Client: The target is nucleoid-associated protein GX702_12770, from the Terrabacteria group.

Target sequence: MGSKGKRRFKAPKGPGGNMMRQLEELQNQMAQAQSSLEEETVTVSVGGGAITVVMSGTQELKSIKIQPEVVDPEDVEMLQDLIVAAIKEAQNKSQELAASKLGPLAGGIDIPGLF

Starting nanobody, numbered sequentially: QVQLQESGGGLVAAGGSLRLSCAASGNIFSIGNAGWYRQAPGKERELVASIKADGSTNYADSVKGRFTISRDNAKNTVYLAMASLKPEDTAVYYCAALVLIVRLGVPLEYSLELYWGQGTQVTVSS

The two are predicted to dock like this:
């Protein structure tokens, strides 16, 4: 069960059934995008497949897979660096996924008299 | 925090051209509908041009054919290309935009808010 996000929209009080319809549609689209992002994932591999990370569109880390060949007790620093790199790249790809889903929704509201 | 920053204003001779930019900075996912307003001394602020997220545009009659609004969503930036400038175009130009802000997580949090820039002076000499 996904948590509902807080929504902040400060629209002028006003007439216009079209505005209310736009607000309802935006809220529905945001809710659908949130549910989708909670389930969608990105997968990142670094070190030629040595480390593979799976992360959701809401930046929840789902799994890390480490190939045994990169586990060297005498070079733990290299392993740590590979893991950090994989997670950073996964965060970037997760952000891109979210931007692709959420970015277009910003155009769903016309404020009368403004634009 | 989110800020809209205008640039590209200045002094130009009549008939000249300027290109204004409005860059959104801060923790932003995207810009929605946006536009340029202007305010000349002693006059009310007026909408000059607007551009929706889908790319559709609208212009004040006084600037049609001379001004072009555009956007670059990858840079969160809105532009106003001004050509064939007249002394009557002298004003402070303000950018305004609806900005989507998103904090990823569970729960996902978002807001869509209206922001204004501080203004940039355009002066057209005769």
């Amino acid at each position: 069960m996904g948590s509902k996000g807080k929504r902040r929209f400060k629209a002028p009080k006003g007439p216009g059934g079209n505005m209310m319809r736009q607000l309802e549609e935006l809220q529905n689209q945001m809710a659908q995008a949130q549910s989708s992002l909670e389930e969608e994932t990105v997968t990142v591999s670094v070190g030629g497949g040595a480390i593979t990370v799976v992360m959701s569109g809401t930046q929840e880390l789902k799994s890390i897979k480490i190939q045994p060949e990169v586990v060297d007790p005498e070079d733990v620093e290299m392993l740590q660096d590979l893991i950090v790199a994989a997670i950073k790249e996964a965060q970037n790809k997760s952000q891109e996924l979210a931007a692709s889903k959420l970015g277009p929704l910003a155009g769903g509201i016309d404020i009368p008299g403004l634009f | 925090q989110v800020q809209l920053q205008e640039s590209g204003g200045g002094l130009v001779a009549a008939g000249g051209s300027l290109r204004l930019s409005c860059a959104a900075s801060g923790n932003i996912f995207s810009i929605g509908n946006a536009g340029w307003y202007r305010q000349a001394p002693g006059k009310e602020r007026e909408l000059v041009a607007s551009i929706k997220a889908d790319g559709s545009t609208n212009y004040a009659d006084s600037v049609k054919g001379r001004f072009t609004i555009s956007r670059d969503n990858a840079k969160n930036t809105v532009y106003l290309a001004m050509a064939s400038l007249k002394p009557e175009d002298t004003a402070v130009y303000y950018c305004a935009a609806l900005v989507l802000i998103v904090r990823l997580g569970v729960p996902l949090e978002y807001s869509l808010e209206l922001y204004w820039g501080q203004g940039t002076q355009v002066t057209v000499s005769s």

Consultant: The structures, and every verdict on whether binding rises, falls or holds, are computed rather than measured.

Client: If S30->R/V106->L were built, would it outbind the starting design?

Consultant: Probably not; it is predicted to fall short. S30 in CDR1 hydrogen-bonds to the target's G103 backbone, while V106 in CDR3 only grazes the target. The variant has no reliable pose, so neither swap can be singled out.

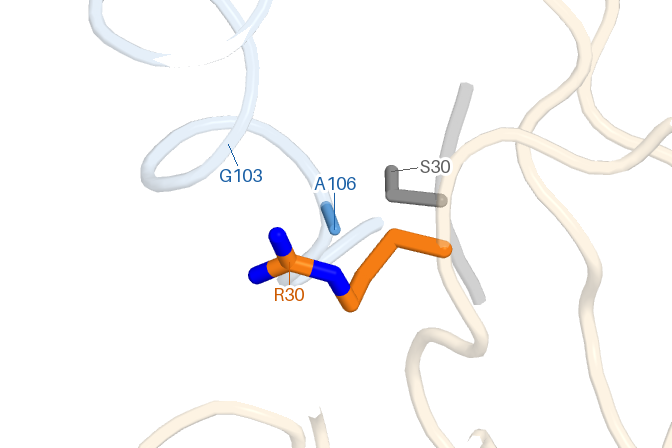
S30->R beside target G103 and A106, with the old side chain gray, the new one orange and target residues blue. These views use one predicted model apiece and draw its polar contacts as dashes; the text goes by what most predictions agree on, which may be fewer bonds.

Client: Say what L112->F does to the interaction.

Consultant: It tightens the modelled interaction. This CDR3 position keeps target A106 and I109 and trades target F9 for L26. The larger ring plausibly fills that greasy patch better, although the binder's N33 loses its hydrogen bond to target D110. This variant becomes the template, the design that further swaps build on.

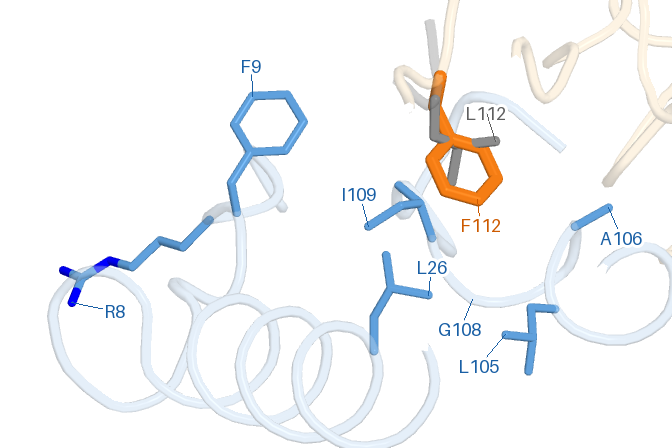
L112->F among target F9, L26, A106 and I109.

Client: Would one expect N33->D/G105->F to bind less well than the template?

Consultant: Yes, weaker binding is predicted. In CDR1, D33 still touches target F115 but loses asparagine's hydrogen bond to the target's I109 backbone, perhaps because aspartate lacks a side-chain donor. F105 in CDR3 finds no lasting partner.

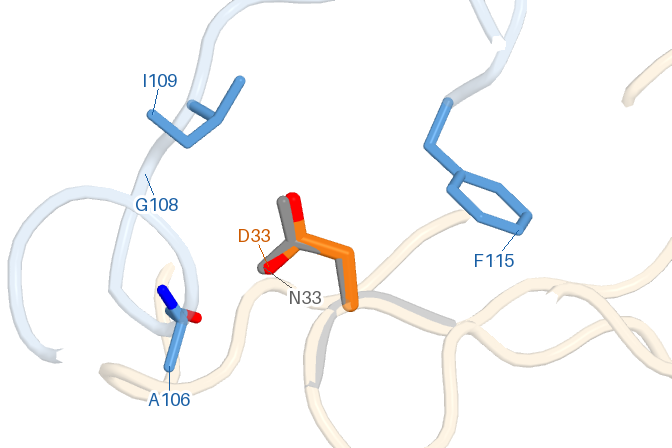
N33->D near target I109 and F115, with the old binder laid onto the new pose.

Client: Tighter or looser after G35->S?

Consultant: Looser, by prediction. The CDR1 serine gains a hydrogen bond to the target's L114 backbone, but the binder's L47 and A96 lose target F115, and its L98 loses target I111. The lost hydrophobic packing may outweigh the new bond.

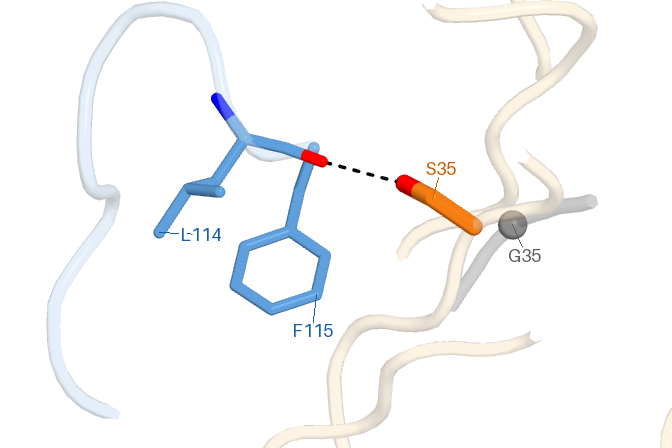
G35->S beside target L114 and F115.

Client: What does G32->N/S50->I/L100->R/Y110->N do to the strength of the complex?

Consultant: It greatly weakens the predicted complex, leaving no credible pose. In the template, G32 lies near target A106 and G107, while S50, L100 and Y110 meet target F115, A106 and M30 respectively. Polar replacements for L100 and Y110 may suit those nonpolar partners poorly.

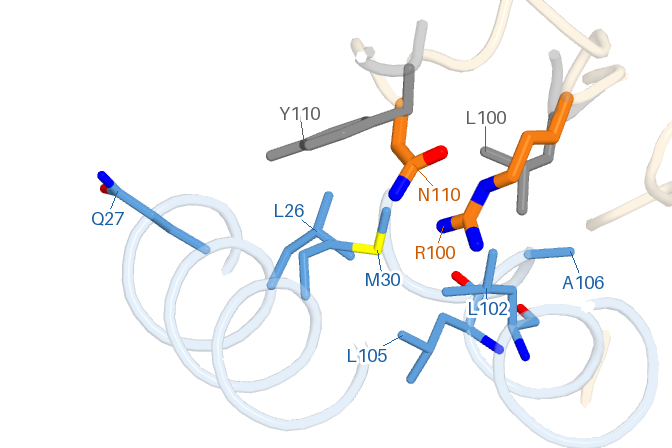
Y110->N and L100->R near target M30 and A106, laid onto the template's pose.

Client: Would S50->A/Y110->S/F112->L/L114->Y beat the template?

Consultant: Probably not; it is predicted to fall far short, with no dependable pose. It removes the CDR3 rings that meet target M30 and L26, and enlarges the binder's L114, which nestles against target L114 and F115. Several of these could contribute.

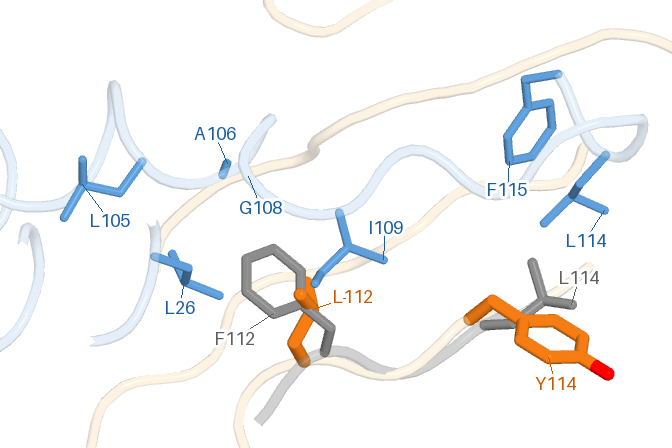
F112->L and L114->Y near target L26, L114 and F115, laid onto the template's pose.

Client: Say what A53->P/L108->I/Y110->S/L114->R does to the interaction.

Consultant: It loosens the computed interaction. The binder's P53 reaches target G103, its I108 preserves leucine's contacts with target Q34 and L102, and its R114 hydrogen-bonds to the target's G113 and L114 backbone. But S110 lets go of target M30, and the pose shifts, pulling the binder's F29 off target A98, A99 and L102. Again, new polar bonds apparently fail to repay lost packing.

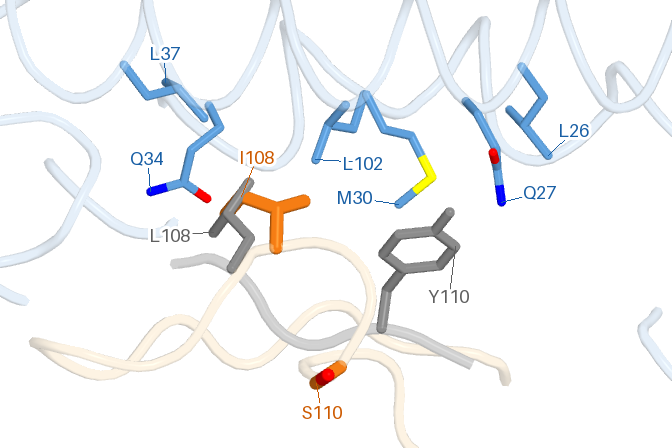
L108->I and Y110->S near target M30, Q34 and L102.

Client: Is the G32->E variant predicted to bind less well than the template?

Consultant: Yes, much weaker binding is predicted, and no convincing pose emerges. This CDR1 glycine just brushes target A106 and G107. A swap made alone is telling: there may be little room here, or the loop may need glycine's flexibility.

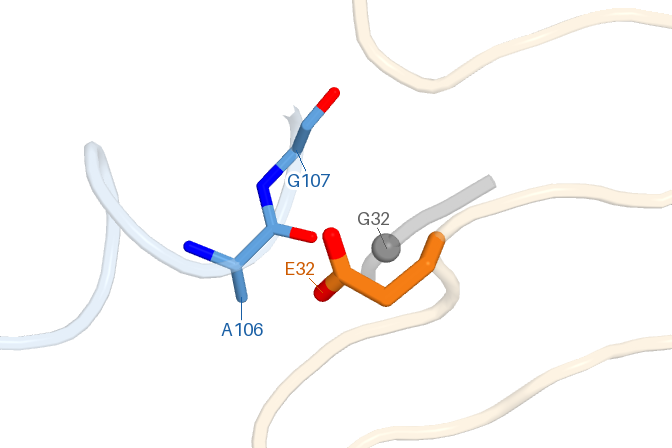
G32->E beside target A106 and G107.

Client: Tighter or looser with G32->L/F112->D?

Consultant: Far looser in the model, with no settled pose. Leucine adds bulk at that same glycine, and aspartate puts a charge where the ring met target L26, A106 and I109. Either could be costly.

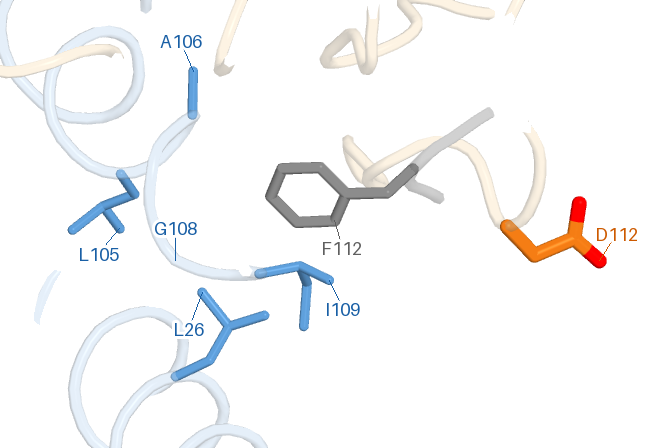
F112->D near target L26, A106 and I109, laid onto the template's pose.

Client: How does K52->R/L98->T/V102->E/L104->I affect the strength of the complex?

Consultant: It is predicted to weaken it sharply, and the pose becomes uncertain. K52 in CDR2 normally forms a salt bridge with target D110. In CDR3, L98 meets target I111, L114 and F115, V102 meets target L102, and L104 meets target Q59, Q95 and A98. The more polar threonine and glutamate are plausible culprits, but neither is isolated.

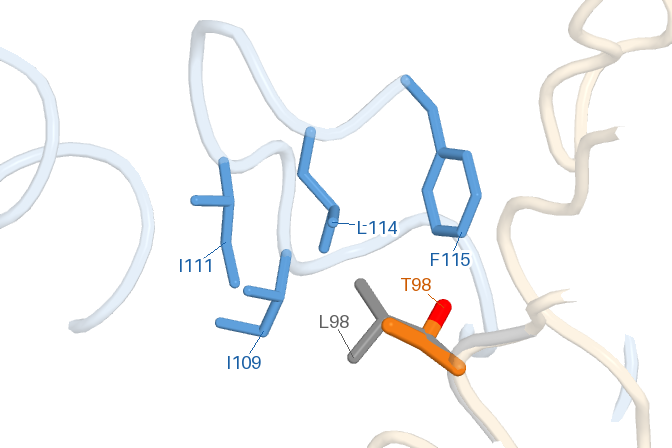
L98->T near target I111, L114 and F115, laid onto the template's pose.

Client: Assuming S30->R/G35->S were built, would it beat the template?

Consultant: Most likely, yes, the predictions say. R30 rests against target A106, where serine made only glancing contact, and S35 again bonds to the target's L114 backbone. The binder's L47 and A96 still lose target F115, but no loss of target I111 appears this time. Since G35->S alone fares worse, arginine seems to tip the balance, though it also appeared in an earlier losing pair. Both swaps enter the template.

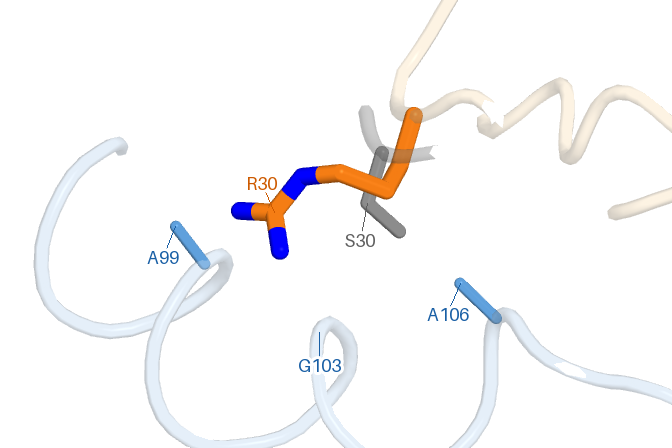
S30->R beside target A99, G103 and A106.

Client: Say what A34->M/V106->P/Y110->W/F112->L does to the interaction.

Consultant: It loosens the predicted interaction greatly, with no trustworthy pose. The binder's A34 sits near target F115, its V106 touches target E38, and its two rings engage target M30 and L26. Crowding or a proline-stiffened CDR3 might be responsible, since the starting design holds a pose with L112.

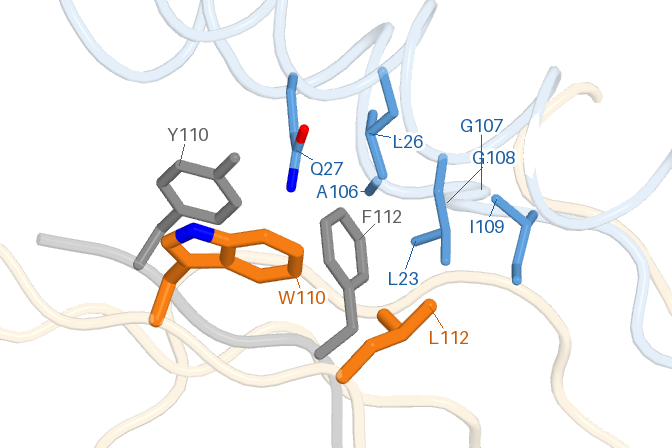
F112->L and Y110->W near target L26, Q27 and I109, laid onto the template's pose.

Client: Would one expect N33->E/A34->G to bind less well?

Consultant: Yes, far weaker binding is predicted, without a clear pose. The template's N33 lies against target G107 and F115, and its A34 skims F115. Glutamate could be repelled by nearby target D110, while glycine may unsettle CDR1.

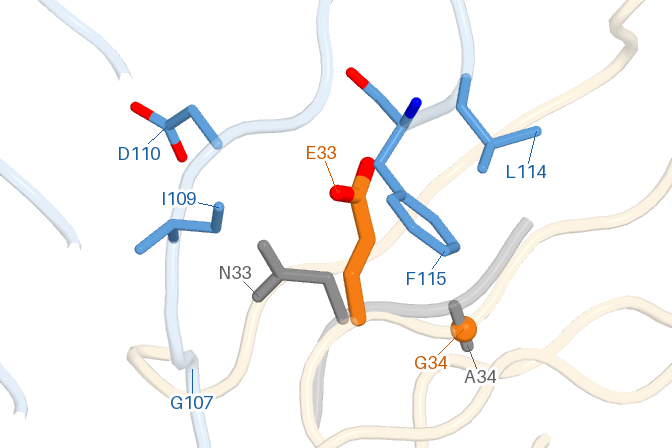
N33->E and A34->G near target G107, D110 and F115, laid onto the template's pose.

Client: Tighter or looser after A53->Y/V99->A/G105->V/V106->A?

Consultant: Tighter, as modelled. Where the CDR2 alanine hardly reached the target, Y53 spreads over target G103, P104, A106 and G107 and hydrogen-bonds to the G103 backbone. Those small residues plausibly leave a flat surface for a ring. The CDR3 swaps scarcely alter their own contacts, although the binder's L98 and F112 gain target I109. Tyrosine is the likeliest contributor, but all four swaps arrive together and all join the template.

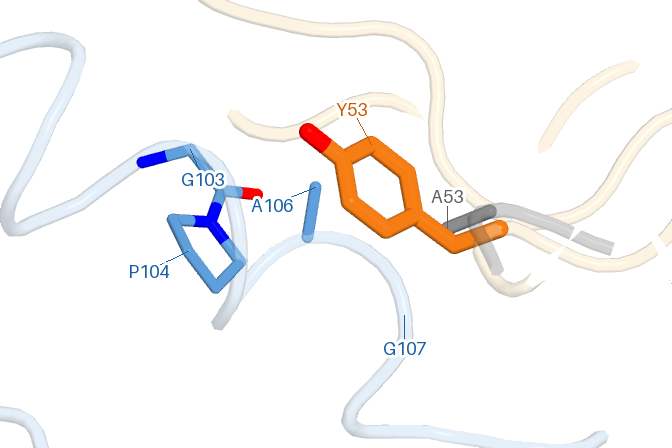
A53->Y beside target G103, P104, A106 and G107.

Client: What does K52->T/Y110->S do to the strength of the complex?

Consultant: It severely weakens the computed complex, and no firm pose remains. Threonine cannot replace lysine's salt bridge to target D110, and serine offers little of tyrosine's surface against target M30. Their shares of the loss are unknown.

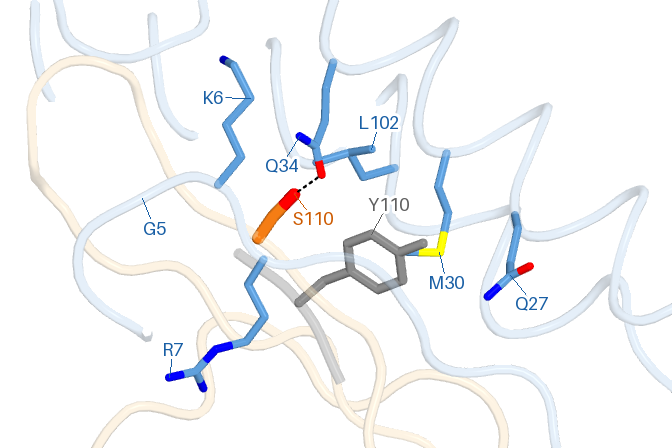
Y110->S near target Q27, M30 and Q34.

Client: Would G32->Y/A106->R outdo the template?

Consultant: Probably not; it is predicted to fall well short. Y32 does contact target G103 and A106, but the pose moves: the binder's F29 leaves target A98 and L102, and its R30 leaves target A106. R106 also loses alanine's contact with target E38, despite their opposite charges. The ring may be wedging CDR1 out of place.

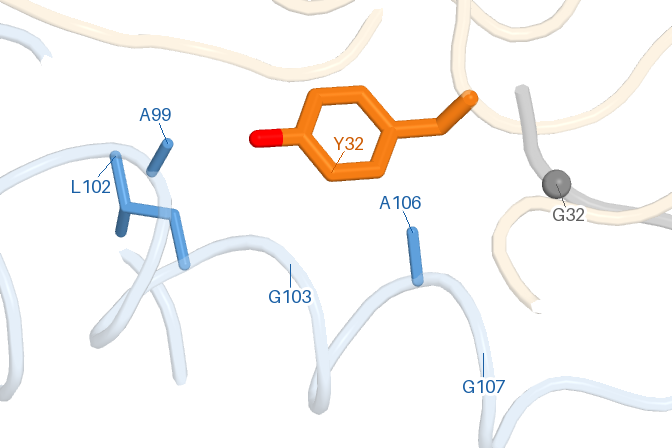
G32->Y near target L102, G103, A106 and G107.

Client: Say what F29->L/G32->P/A34->T/Y53->F does to the interaction.

Consultant: It loosens the modelled interaction drastically, leaving the pose unresolved. The binder loses the F29 ring against target A98, A99 and L102, and the Y53 hydroxyl that presumably bonds to target G103. Proline also constrains the G32 position, and threonine adds bulk near target F115. Blame cannot be apportioned.

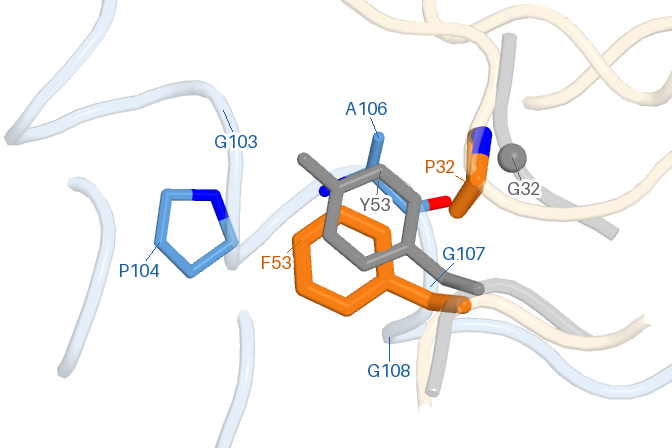
Y53->F and G32->P near target G103, P104 and G107, laid onto the template's pose.

Client: Which design comes out best overall?

Consultant: The one carrying S30->R/G35->S/A53->Y/V99->A/G105->V/V106->A/L112->F. It is predicted to bind far better than the start, with moderate confidence in its interface.

Final sequence: QVQLQESGGGLVAAGGSLRLSCAASGNIFRIGNASWYRQAPGKERELVASIKYDGSTNYADSVKGRFTISRDNAKNTVYLAMASLKPEDTAVYYCAALALIVRLVAPLEYSFELYWGQGTQVTVSS

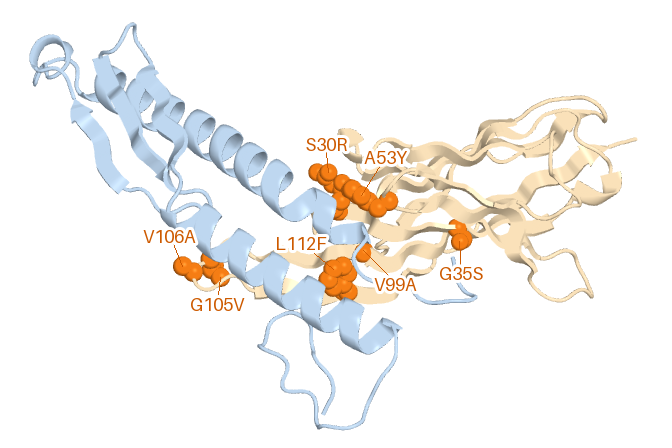
The whole final complex, with the target pale blue, the binder pale orange and side chains that differ from the start as orange spheres.

Client: So what does this target want from a binder?

Consultant: The predictions favor broad hydrophobic coverage of its helices and C-terminal tail. On the helices, that means aromatic F29, Y53, Y110 and F112, supported by aliphatic L100, V102, L104 and L108. At the tail, the binder's L98 and L114 cover the hydrophobic stretch ending in target F115. A few polar partners complete the fit: K52 for target D110, and S35, Y37 and Y53 for exposed target backbone, with S35 favored only alongside R30.

The predictions disfavor replacing the binder's G32, putting acids at its position 33, giving up Y110, and exchanging hydrophobic contacts for polar or charged ones. Only the G32 warning is backed by a swap made alone, so the others are less certain.